Student: Which surface of the target does this antibody Fv cover? The target is an aspartyl/asparaginyl beta-hydroxylase domain-containing protein from Sphingomonadaceae.

Target sequence: MPPFTAIAEGLDVAPALADLAAHPEYWISPNANALLEIPLLSGDYARELQADLPRLWALVDTALACAARAGDSGTLAYCRVGLIPPGAGIPPHFDGIDGVTVRRYQLALVSDPGVALTVGGETKCPNPGECWQIDVSQMHSVTNGSGADRITLLFDTRVV

Starting design: VH: QVQLQQSGPELVKPGASVKISCKASGYAKESKTVNWVKQRPGQGLEWIGRIKPSKDKKNYSEKFKGKATLTADKSSSTAYMHLSSLTSVDSAVYFCARLAIDTKIFIKTDYWGQGTSVTVSS VL: DILLTQSPAILSVSPGERVSLSCRASQSVGGNLHWYQQRTNGSPRPLIKYYNMLLSGIPSRFSGSGSGTDFTLNINSVESEDIADYFCQQSLKRQPTFGAGTKLELK

Co-folded model of the target and the binder:
């Protein structure tokens, strides 16, 4: 499997960002590692988030439709928005995802120059509105060398 | 600059009611959730509840159910807290607070009103 | 409810001293712990969000550390303007709770 597979580009992320800006109270720090997230499918606020972040959820639905057109027969199994502040990152690691039964996608919401997403030795700075399938069975990492927060919609599909 | 302006001090008798206002100016309007907090003299802060005016959603601390009622007027960017059946334990400073959004997409601060002193005296 | 316990209740210091204020949670809050300053007759002023994120306009002598149940606010070199009460607050649960505060005073 290639490190990156293009799913969509030019998606309109502004409505989803407006929802996130209206509800900054939903950001949590689960591990005290300078990273923030909003869990969309699980956690104490999942029901409230559907009502409060409808345009973010509409973007999730759009991304799932794009993945389906690209051959993904799975259903949504994991979904969150991640925030990496300037100077922070996620160190190199593997995930136990086979890329067939479970597939992982990233949709860039805020991604300024200096963001580096590395998968299997290939590095990208995705533009906002780009959605990529990434092969997380390969070594992957993220660094935010930009001057702004990196905000990414992460979601997994699962074939039953 | 974001400001939250609260209504002035209240001196009332036991059994009375008061209504405190909290008006937002500047980009505090981007964060629509308004929290209300009580502080008795020499004591810490107690969360009363929150209101999300655009969704007409309210959440209350169990301690303040029946005591506090939260409302809002979206056209004036003003939130209100009504406190009923006042007794001496209700004498406190009451604050409103909102999360702030700056020119970067996500704000990591919040703004507080100046506080409204409520004194219940016989 | 998540109980936040702050210690010491009162801390007397000389200008230039390094101080550390403690906040302990009754259960893990991850990194969802925030620090506020409140001067006499003033409103709470946020200093640090999400355990260690120093807000704009807050002097760099302030820093935060910790995780889970144990958190610390540090002031590297206390100045006279730092005389205030300091509160921690958790946002993990829908109902936020606050610590009782530490009063910082000069000798």
């Amino acid at each position: 499997m290639p490190p990156f597979t293009a799913i969509a580009e030019g998606l309109d992320v502004a409505p989803a960002l407006a929802d996130l800006a209206a509800h900054p109270e939903y950001w949590i720090s689960p591990n005290a590692n300078a990273l923030l997230e909003i869990p969309l499918l699980s956690g104490d606020y999942a029901r409230e988030l559907q009502a409060d972040l409808p345009r973010l959820w509409a973007l999730v639905d759009t991304a799932l439709a794009c993945a389906a057109r690209a051959g993904d027969s799975g259903t949504l199994a994991y979904c969150r928005v991640g925030l990496i502040p300037p100077g922070a990152g996620i160190p190199p690691h593997f995930d136990g995802i086979d890329g067939v039964t479970v597939r992982r996608y990233q949709l860039a919401l805020v991604s300024d120059p200096g963001v580096a997403l590395t998968v299997g030795g290939e590095t990208k700075c995705p533009n906002p509105g780009e959605c990529w399938q990434i092969d997380v069975s390969q070594m992957h990492s993220v660094t935010n060398g930009s001057g702004a927060d990196r905000i990414t919609l992460l979601f997994d599909t699962r074939v039953v | 600059q974001v400001q939250l302006q609260q209504s002035g001090p209240e001196l009332v008798k036991p059994g009375a009611s008061v209504k405190i206002s909290c008006k937002a100016s500047g980009y505090a309007k981007e964060s629509k959730t308004v929290n209300w907090v009580k502080q008795r003299p020499g004591q810490g802060l107690e969360w009363i509840g929150r209101i999300k005016p655009s969704k007409d959603k309210k959440n209350y601390s169990e301690k303040f159910k029946g005591k506090a009622t939260l409302t809002a007027d979206k056209s004036s960017s003003t939130a209100y807290m009504h406190l009923s059946s006042l007794t001496s334990v209700d004498s406190a400073v009451y604050f409103c607070a909102r999360l702030a959004i700056d020119t970067k997409i996500f704000i990591k601060t919040d703004y507080w009103g100046q506080g409204t002193s409520v004194t219940v005296s016989s | 409810d998540i109980l936040l316990t702050q210690s010491p209740a009162i801390l007397s210091v000389s200008p230039g001293e390094r101080v550390s204020l403690s906040c302990r949670a009754s259960q893990s809050v991850g990194g969802n712990l925030h620090w506020y300053q409140q001067r006499t007759n003033g409103s709470p002023r946020p200093l640090i969000k999400y355990y260690n994120m120093l807000l704009s306009g807050i002097p760099s002598r302030f820093s935060g550390s910790g995780s889970g149940t144990d958190f610390t606010l540090n002031i590297n070199s206390v100045e006279s303007e730092d005389i205030a009460d300091y509160f921690c607050q958790q946002s993990l649960k829908r109902q936020p709770t606050f610590g009782a505060g530490t009063k910082l005073e000069l000798k």

Tutor: It covers a patch of helices, loops and strands. The heavy chain meets the target's acidic E25 and D52 and nonpolar A21, P24, W27 and I151. The light chain follows the target loop around S29 and reaches Y45 and E48. Numbering runs sequentially along each chain. All structures and binding effects here are predicted by computation, not measured in a laboratory.

Student: What happens with heavy T33->V/F106->W?

Tutor: Heavy T33 hydrogen-bonds to target E25, and heavy F106 rests against target W27 and I151. Computed binding goes up, making this the best design so far. Valine only grazes target H23 and E25, but tryptophan contacts target L17, L20, A21 and I151, and its backbone bonds to D149. Heavy K52 also gains a salt bridge to target E48, and heavy I107 reaches target L36. The larger ring probably fills this nonpolar patch better, though neither swap is tested alone.

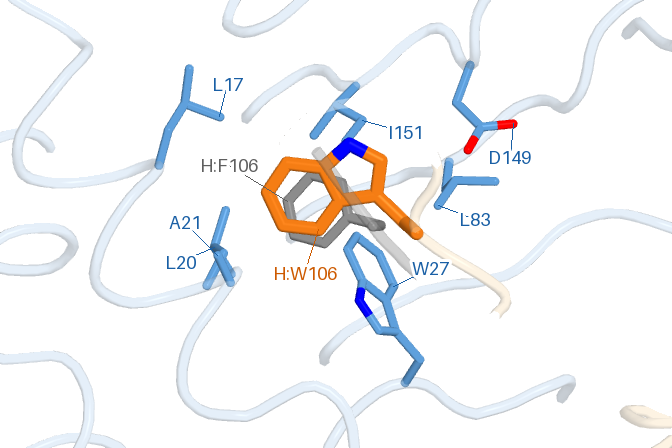
Heavy F106->W near target L17, L20, W27 and I151, with the old side chain gray, the new one orange and target residues blue. Dashes in these pictures mark polar contacts in a single prediction; the text counts only contacts that most of the models share.

Student: And heavy K32->L/light Y51->A?

Tutor: Heavy K32 lies against target A22 and H23, while light Y51 bonds to the target backbone at A32 and A34. The mutant ranks lower and is dropped. Leucine finds no lasting contact, and alanine just brushes target A32. Heavy K52 trades its links to target Y26, E48 and D52 for A22 and H23, so lost salt bridges may contribute.

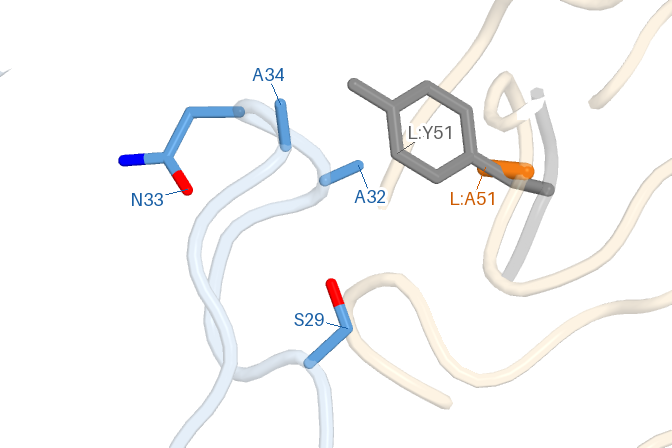
Light Y51->A beside target S29, A32, N33 and A34.

Student: How does heavy A100->L/T103->M fare?

Tutor: Neither original residue steadily touches the target. Computed binding goes down sharply, and both swaps are discarded. No reliable bound structure emerges, so it is only a guess that the added bulk disturbs CDR-H3.

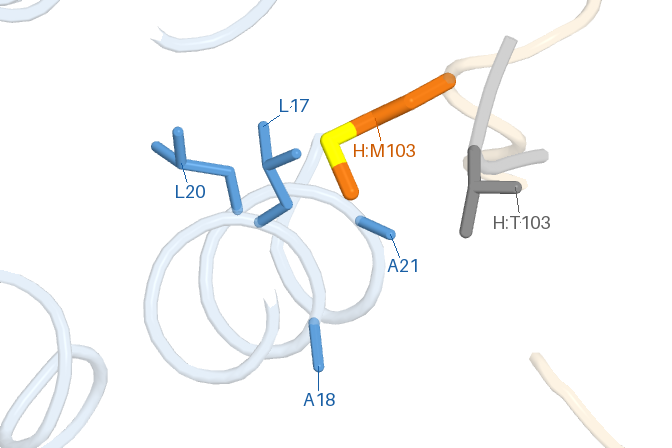
Heavy T103->M, overlaid on the earlier pose, near target L17, A18, L20 and A21.

Student: What about light G31->E/K93->R?

Tutor: Light G31 shares a backbone hydrogen bond with target S29, and light K93 skims target D44 and Y45. The pair is predicted to be very damaging and is not kept. The antibody cannot be placed with confidence. Perhaps glycine's small size or flexibility suits the close approach to this loop.

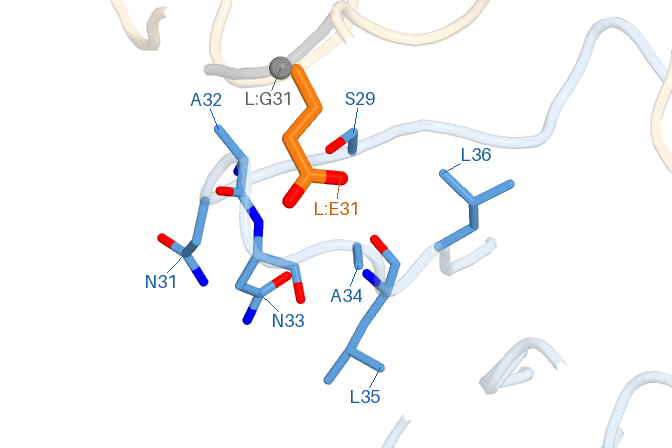
Light G31->E, overlaid on the earlier pose, beside target S29, N31 and A32.

Student: What comes of heavy R50->K/I107->L?

Tutor: Heavy R50 has no stable target contact, while heavy I107 leans on target L36. This mutant ranks far lower, so both originals stay. Its placement is too uncertain to show why, but preserving charge and hydrophobicity evidently guarantees little.

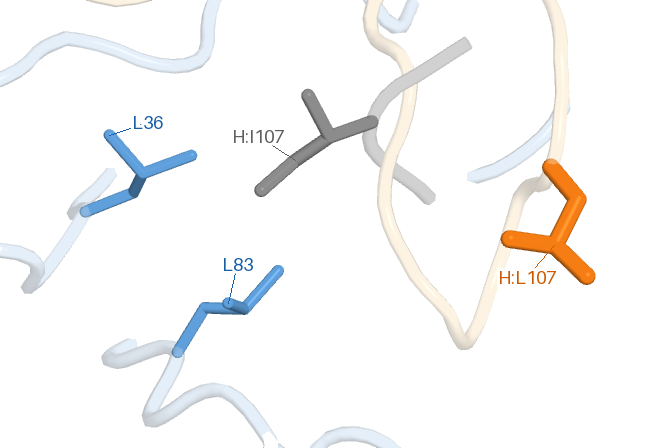
Heavy I107->L, overlaid on the earlier pose, near target L36 and L83.

Student: And heavy K32->E/light Y50->H?

Tutor: Heavy K32 touches target A22 and H23. Light Y50 bonds to the backbone of target W27 and lies across W27, I28, S29 and L36. The mutant is expected to be a much weaker binder and is set aside. There is no dependable pose, but histidine may cover that patch poorly, and glutamate may be unwelcome near an acidic surface.

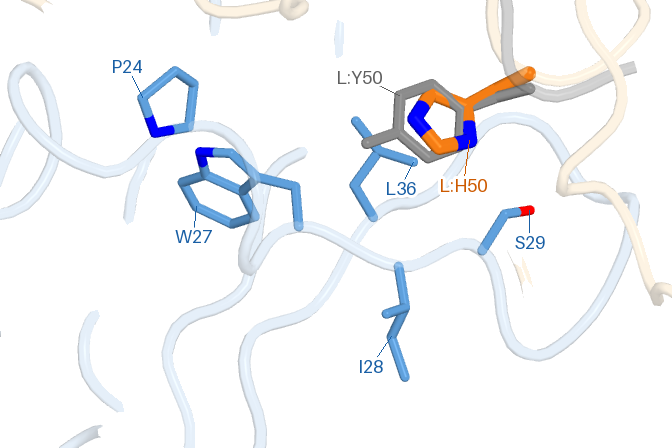
Light Y50->H among target W27, I28, S29 and L36.

Student: What does heavy K57->N/K104->R do?

Tutor: Heavy K57 and K104 make glancing contact with target E48 and D149, respectively. Computed binding goes down, so the lysines remain. Asparagine has no steady partner, arginine only skims target G147, A148 and D149, and heavy I107 loses target L36. Removing a positive charge near the target's acids could be part of the cost.

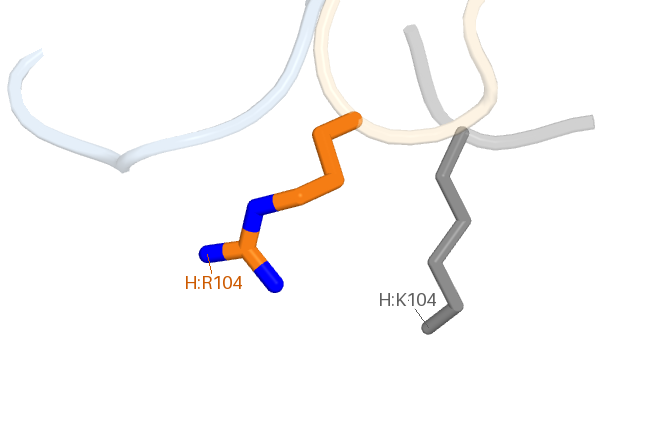
Heavy K104->R, with the old binder overlaid on the new pose.

Student: How about heavy K57->R/T103->A?

Tutor: Heavy K57 grazes target E48, and heavy T103 has no regular contact. The pair is predicted to be advantageous and is carried forward. Arginine forms a salt bridge with target D52, while alanine stays uninvolved. Heavy K55 also meets target D52, and light R94 bonds to the backbone of target D44, although heavy K52 loses its bridge to target E48. Arginine's reach and broad charged tip plausibly suit the aspartate, but the alanine may matter too.

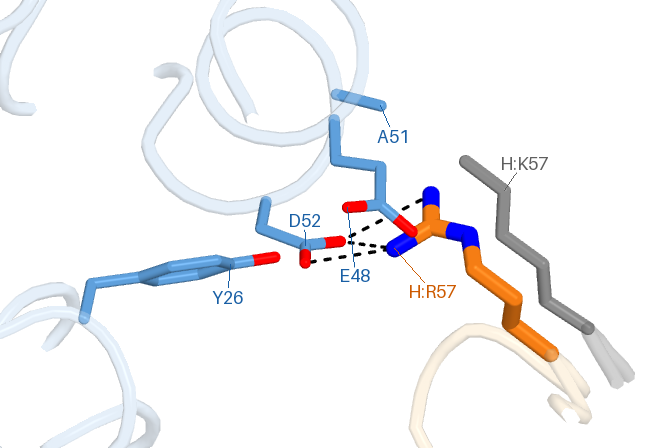
Heavy K57->R near target Y26, E48, A51 and D52.

Student: What follows from light G31->F/N32->S/Y51->F?

Tutor: Light G31 and N32 bond to the backbone of target S29, with the asparagine also nestling against target I28. Light Y51 bonds to target A32 and A34. The mutant ranks lower and is dropped. Both positions still bond to target S29, and light F31 touches target N31 and A32, but serine loses the packing and light F51 disengages. Heavy W106 gains target L83 while losing L17 and its bond to D149. These losses may outweigh the gains.

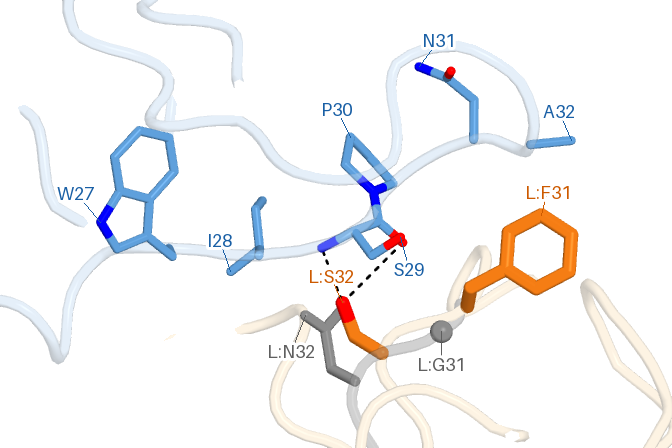
Light G31->F/N32->S along the target loop from W27 to A32.

Student: And heavy I105->S/light G31->N?

Tutor: Heavy I105 sits against target P86, and light G31 bonds to target S29. Computed binding goes down steeply, so neither swap stays. Asparagine adds a hydrogen bond to target S29, but serine merely brushes target D149, and light Y51 lets go of target A32 and A34. The extra bond seems unable to repay the lost packing and loop contacts.

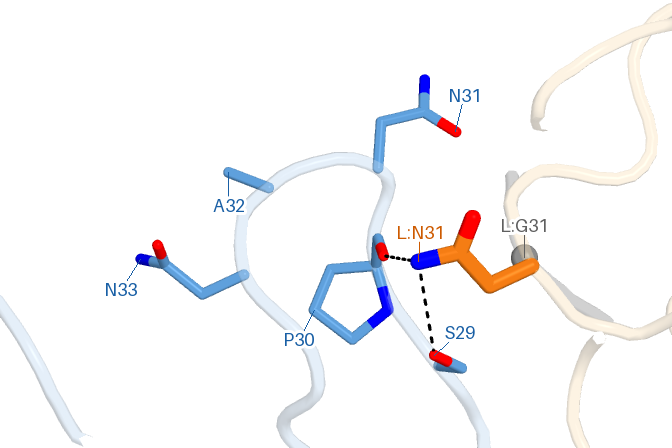
Light G31->N beside target S29, P30, N31 and A32.

Student: Where does heavy V33->M/light G31->V land?

Tutor: Heavy V33 lightly touches target A22, H23 and E25, and light G31 has its backbone bond to target S29. The mutant ranks far below the best design so far and is discarded. No trustworthy pose results. Crowding is plausible, since both side chains grow close to the target.

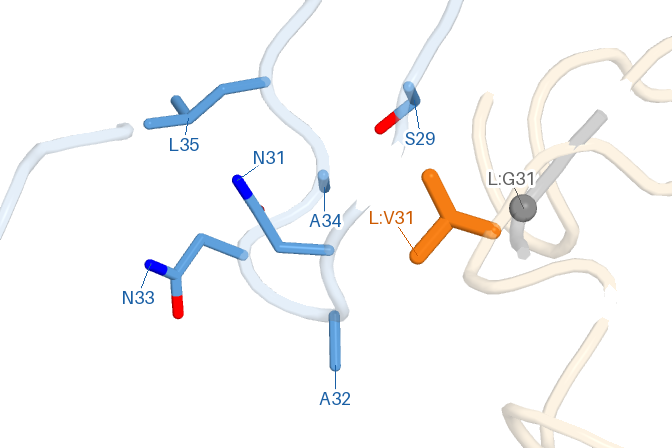
Light G31->V near target S29, N31 and A32.

Student: What about heavy I101->V/light Y51->A?

Tutor: Heavy I101 contacts target A21 and P24, and light Y51 bonds to the target backbone at A32 and A34. This is expected to be a stronger binder and becomes the best design so far. Valine keeps both contacts. Alanine hardly touches target A32, but light N52 now bonds to that backbone, and heavy K55 meets target H23. A neighbor may thus compensate for the tyrosine. The same alanine swap appears in an earlier, lower-ranking mutant, so its partner swap or background apparently matters.

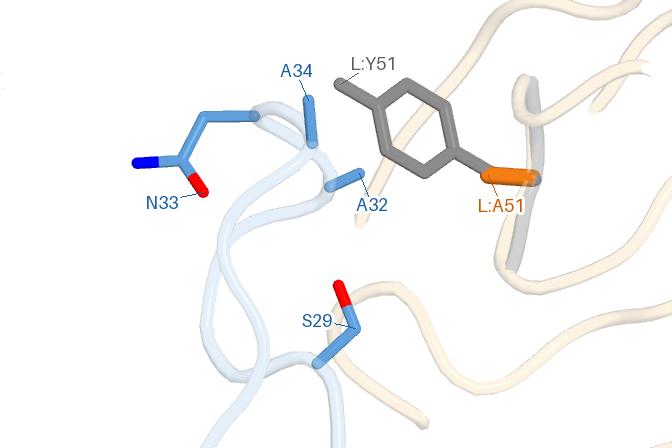
Light Y51->A next to target S29, A32, N33 and A34.

Student: How does heavy W106->F/light Y50->G compare?

Tutor: Heavy W106 covers target L17, L20, A21 and I151 and bonds to D149, while light Y50 spans target W27, I28, S29 and L36. The pair is predicted to be damaging and is not kept. The pose shifts: phenylalanine settles against target W27, L36, L83 and D149, glycine scarcely reaches A32, and heavy K104 loses its hold on target A148 and D149. Shrinking one ring and removing another probably loosens the anchoring.

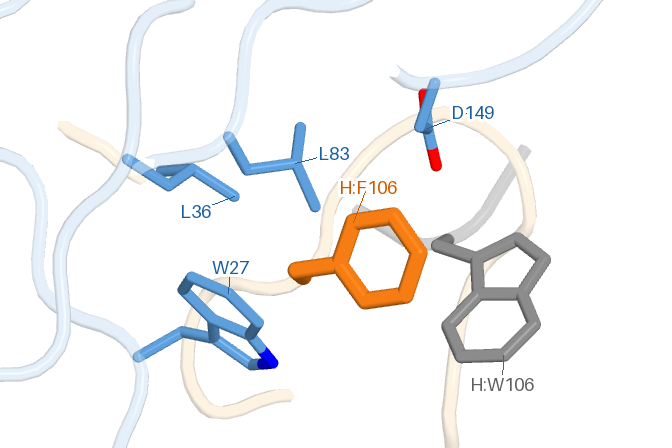
Heavy W106->F near target W27, L36, L83 and D149, with the old binder overlaid on the new pose.

Student: And heavy K32->P/heavy L99->P/light Q95->P?

Tutor: Heavy K32 by now only grazes target A22, heavy L99 rests on target P24 and E25, and light Q95 has no steady contact. The mutant ranks higher, and all three prolines are kept. Heavy P32 fits against target A22 and P24, heavy P99 just brushes target P24, and light P95 stays clear. Heavy R50 gains a salt bridge to target E25, and heavy K52 moves its hydrogen bond from target Y26 to H23, though heavy K55 and V101 lose some packing. The prolines may stiffen the loops, and removing leucine may open access to target E25, but their effects cannot be separated.

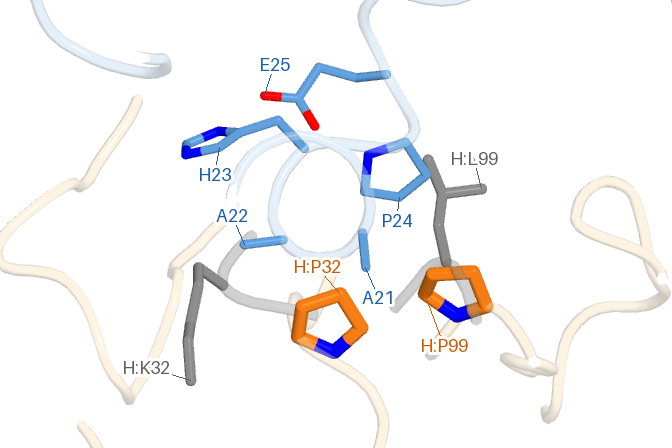
Heavy K32->P/L99->P beside target A22, H23, P24 and E25.

Student: What happens with heavy P32->S/light M53->L/light R94->Q?

Tutor: Heavy P32 contacts target A22 and P24, and light M53 skims target A34 and P85. Light R94 lies against target Y45 and forms a salt bridge with E48. Computed binding goes down, so the swaps are dropped. Leucine meets target A34 and glutamine hydrogen-bonds to Y45, but serine has no steady contact. The bridges from light R94 to target E48 and heavy R50 to target E25 both vanish, a likely cost.

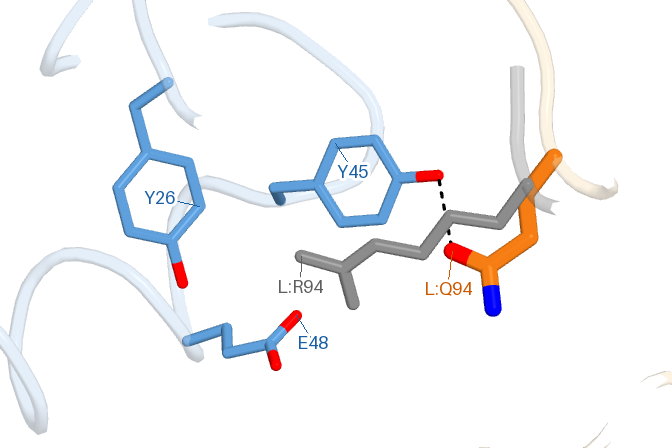
Light R94->Q near target Y26, Y45 and E48.

Student: Which design ranks highest overall?

Tutor: The one with the three added prolines, which is expected to be a far stronger binder than the start and has a confidently predicted interface. It carries heavy K32->P/T33->V/K57->R/L99->P/I101->V/T103->A/F106->W and light Y51->A/Q95->P.

Final design: VH: QVQLQQSGPELVKPGASVKISCKASGYAKESPVVNWVKQRPGQGLEWIGRIKPSKDRKNYSEKFKGKATLTADKSSSTAYMHLSSLTSVDSAVYFCARPAVDAKIWIKTDYWGQGTSVTVSS VL: DILLTQSPAILSVSPGERVSLSCRASQSVGGNLHWYQQRTNGSPRPLIKYANMLLSGIPSRFSGSGSGTDFTLNINSVESEDIADYFCQQSLKRPPTFGAGTKLELK

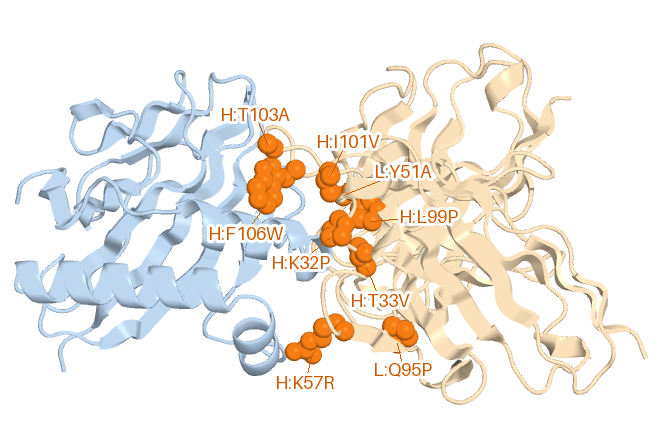
The final complex, with the target pale blue, the binder pale orange and side chains that differ from the start as orange spheres.

Student: So what does this target want from a binder?

Tutor: The predictions favor a nonpolar center: tryptophan at heavy 106 against target L17, L20, A21, W27 and I151, isoleucines at heavy 105 and 107, and tyrosine at light 50. Around it they favor positive side chains, with heavy R50 and K52 facing target E25, heavy R57 facing target D52, heavy K104 facing target D112, and light K93 and R94 facing target D44 and E48. Light G31, N32 and N52 supply hydrogen bonds to the target's loop backbone, and compact heavy P32 fits against target A22 and P24.

They disfavor replacing light G31, shrinking the central rings, removing positive charges near the target's acids, and adding bulk at heavy 100 and 103. Since every mutant combines swaps, each single-position preference remains an inference.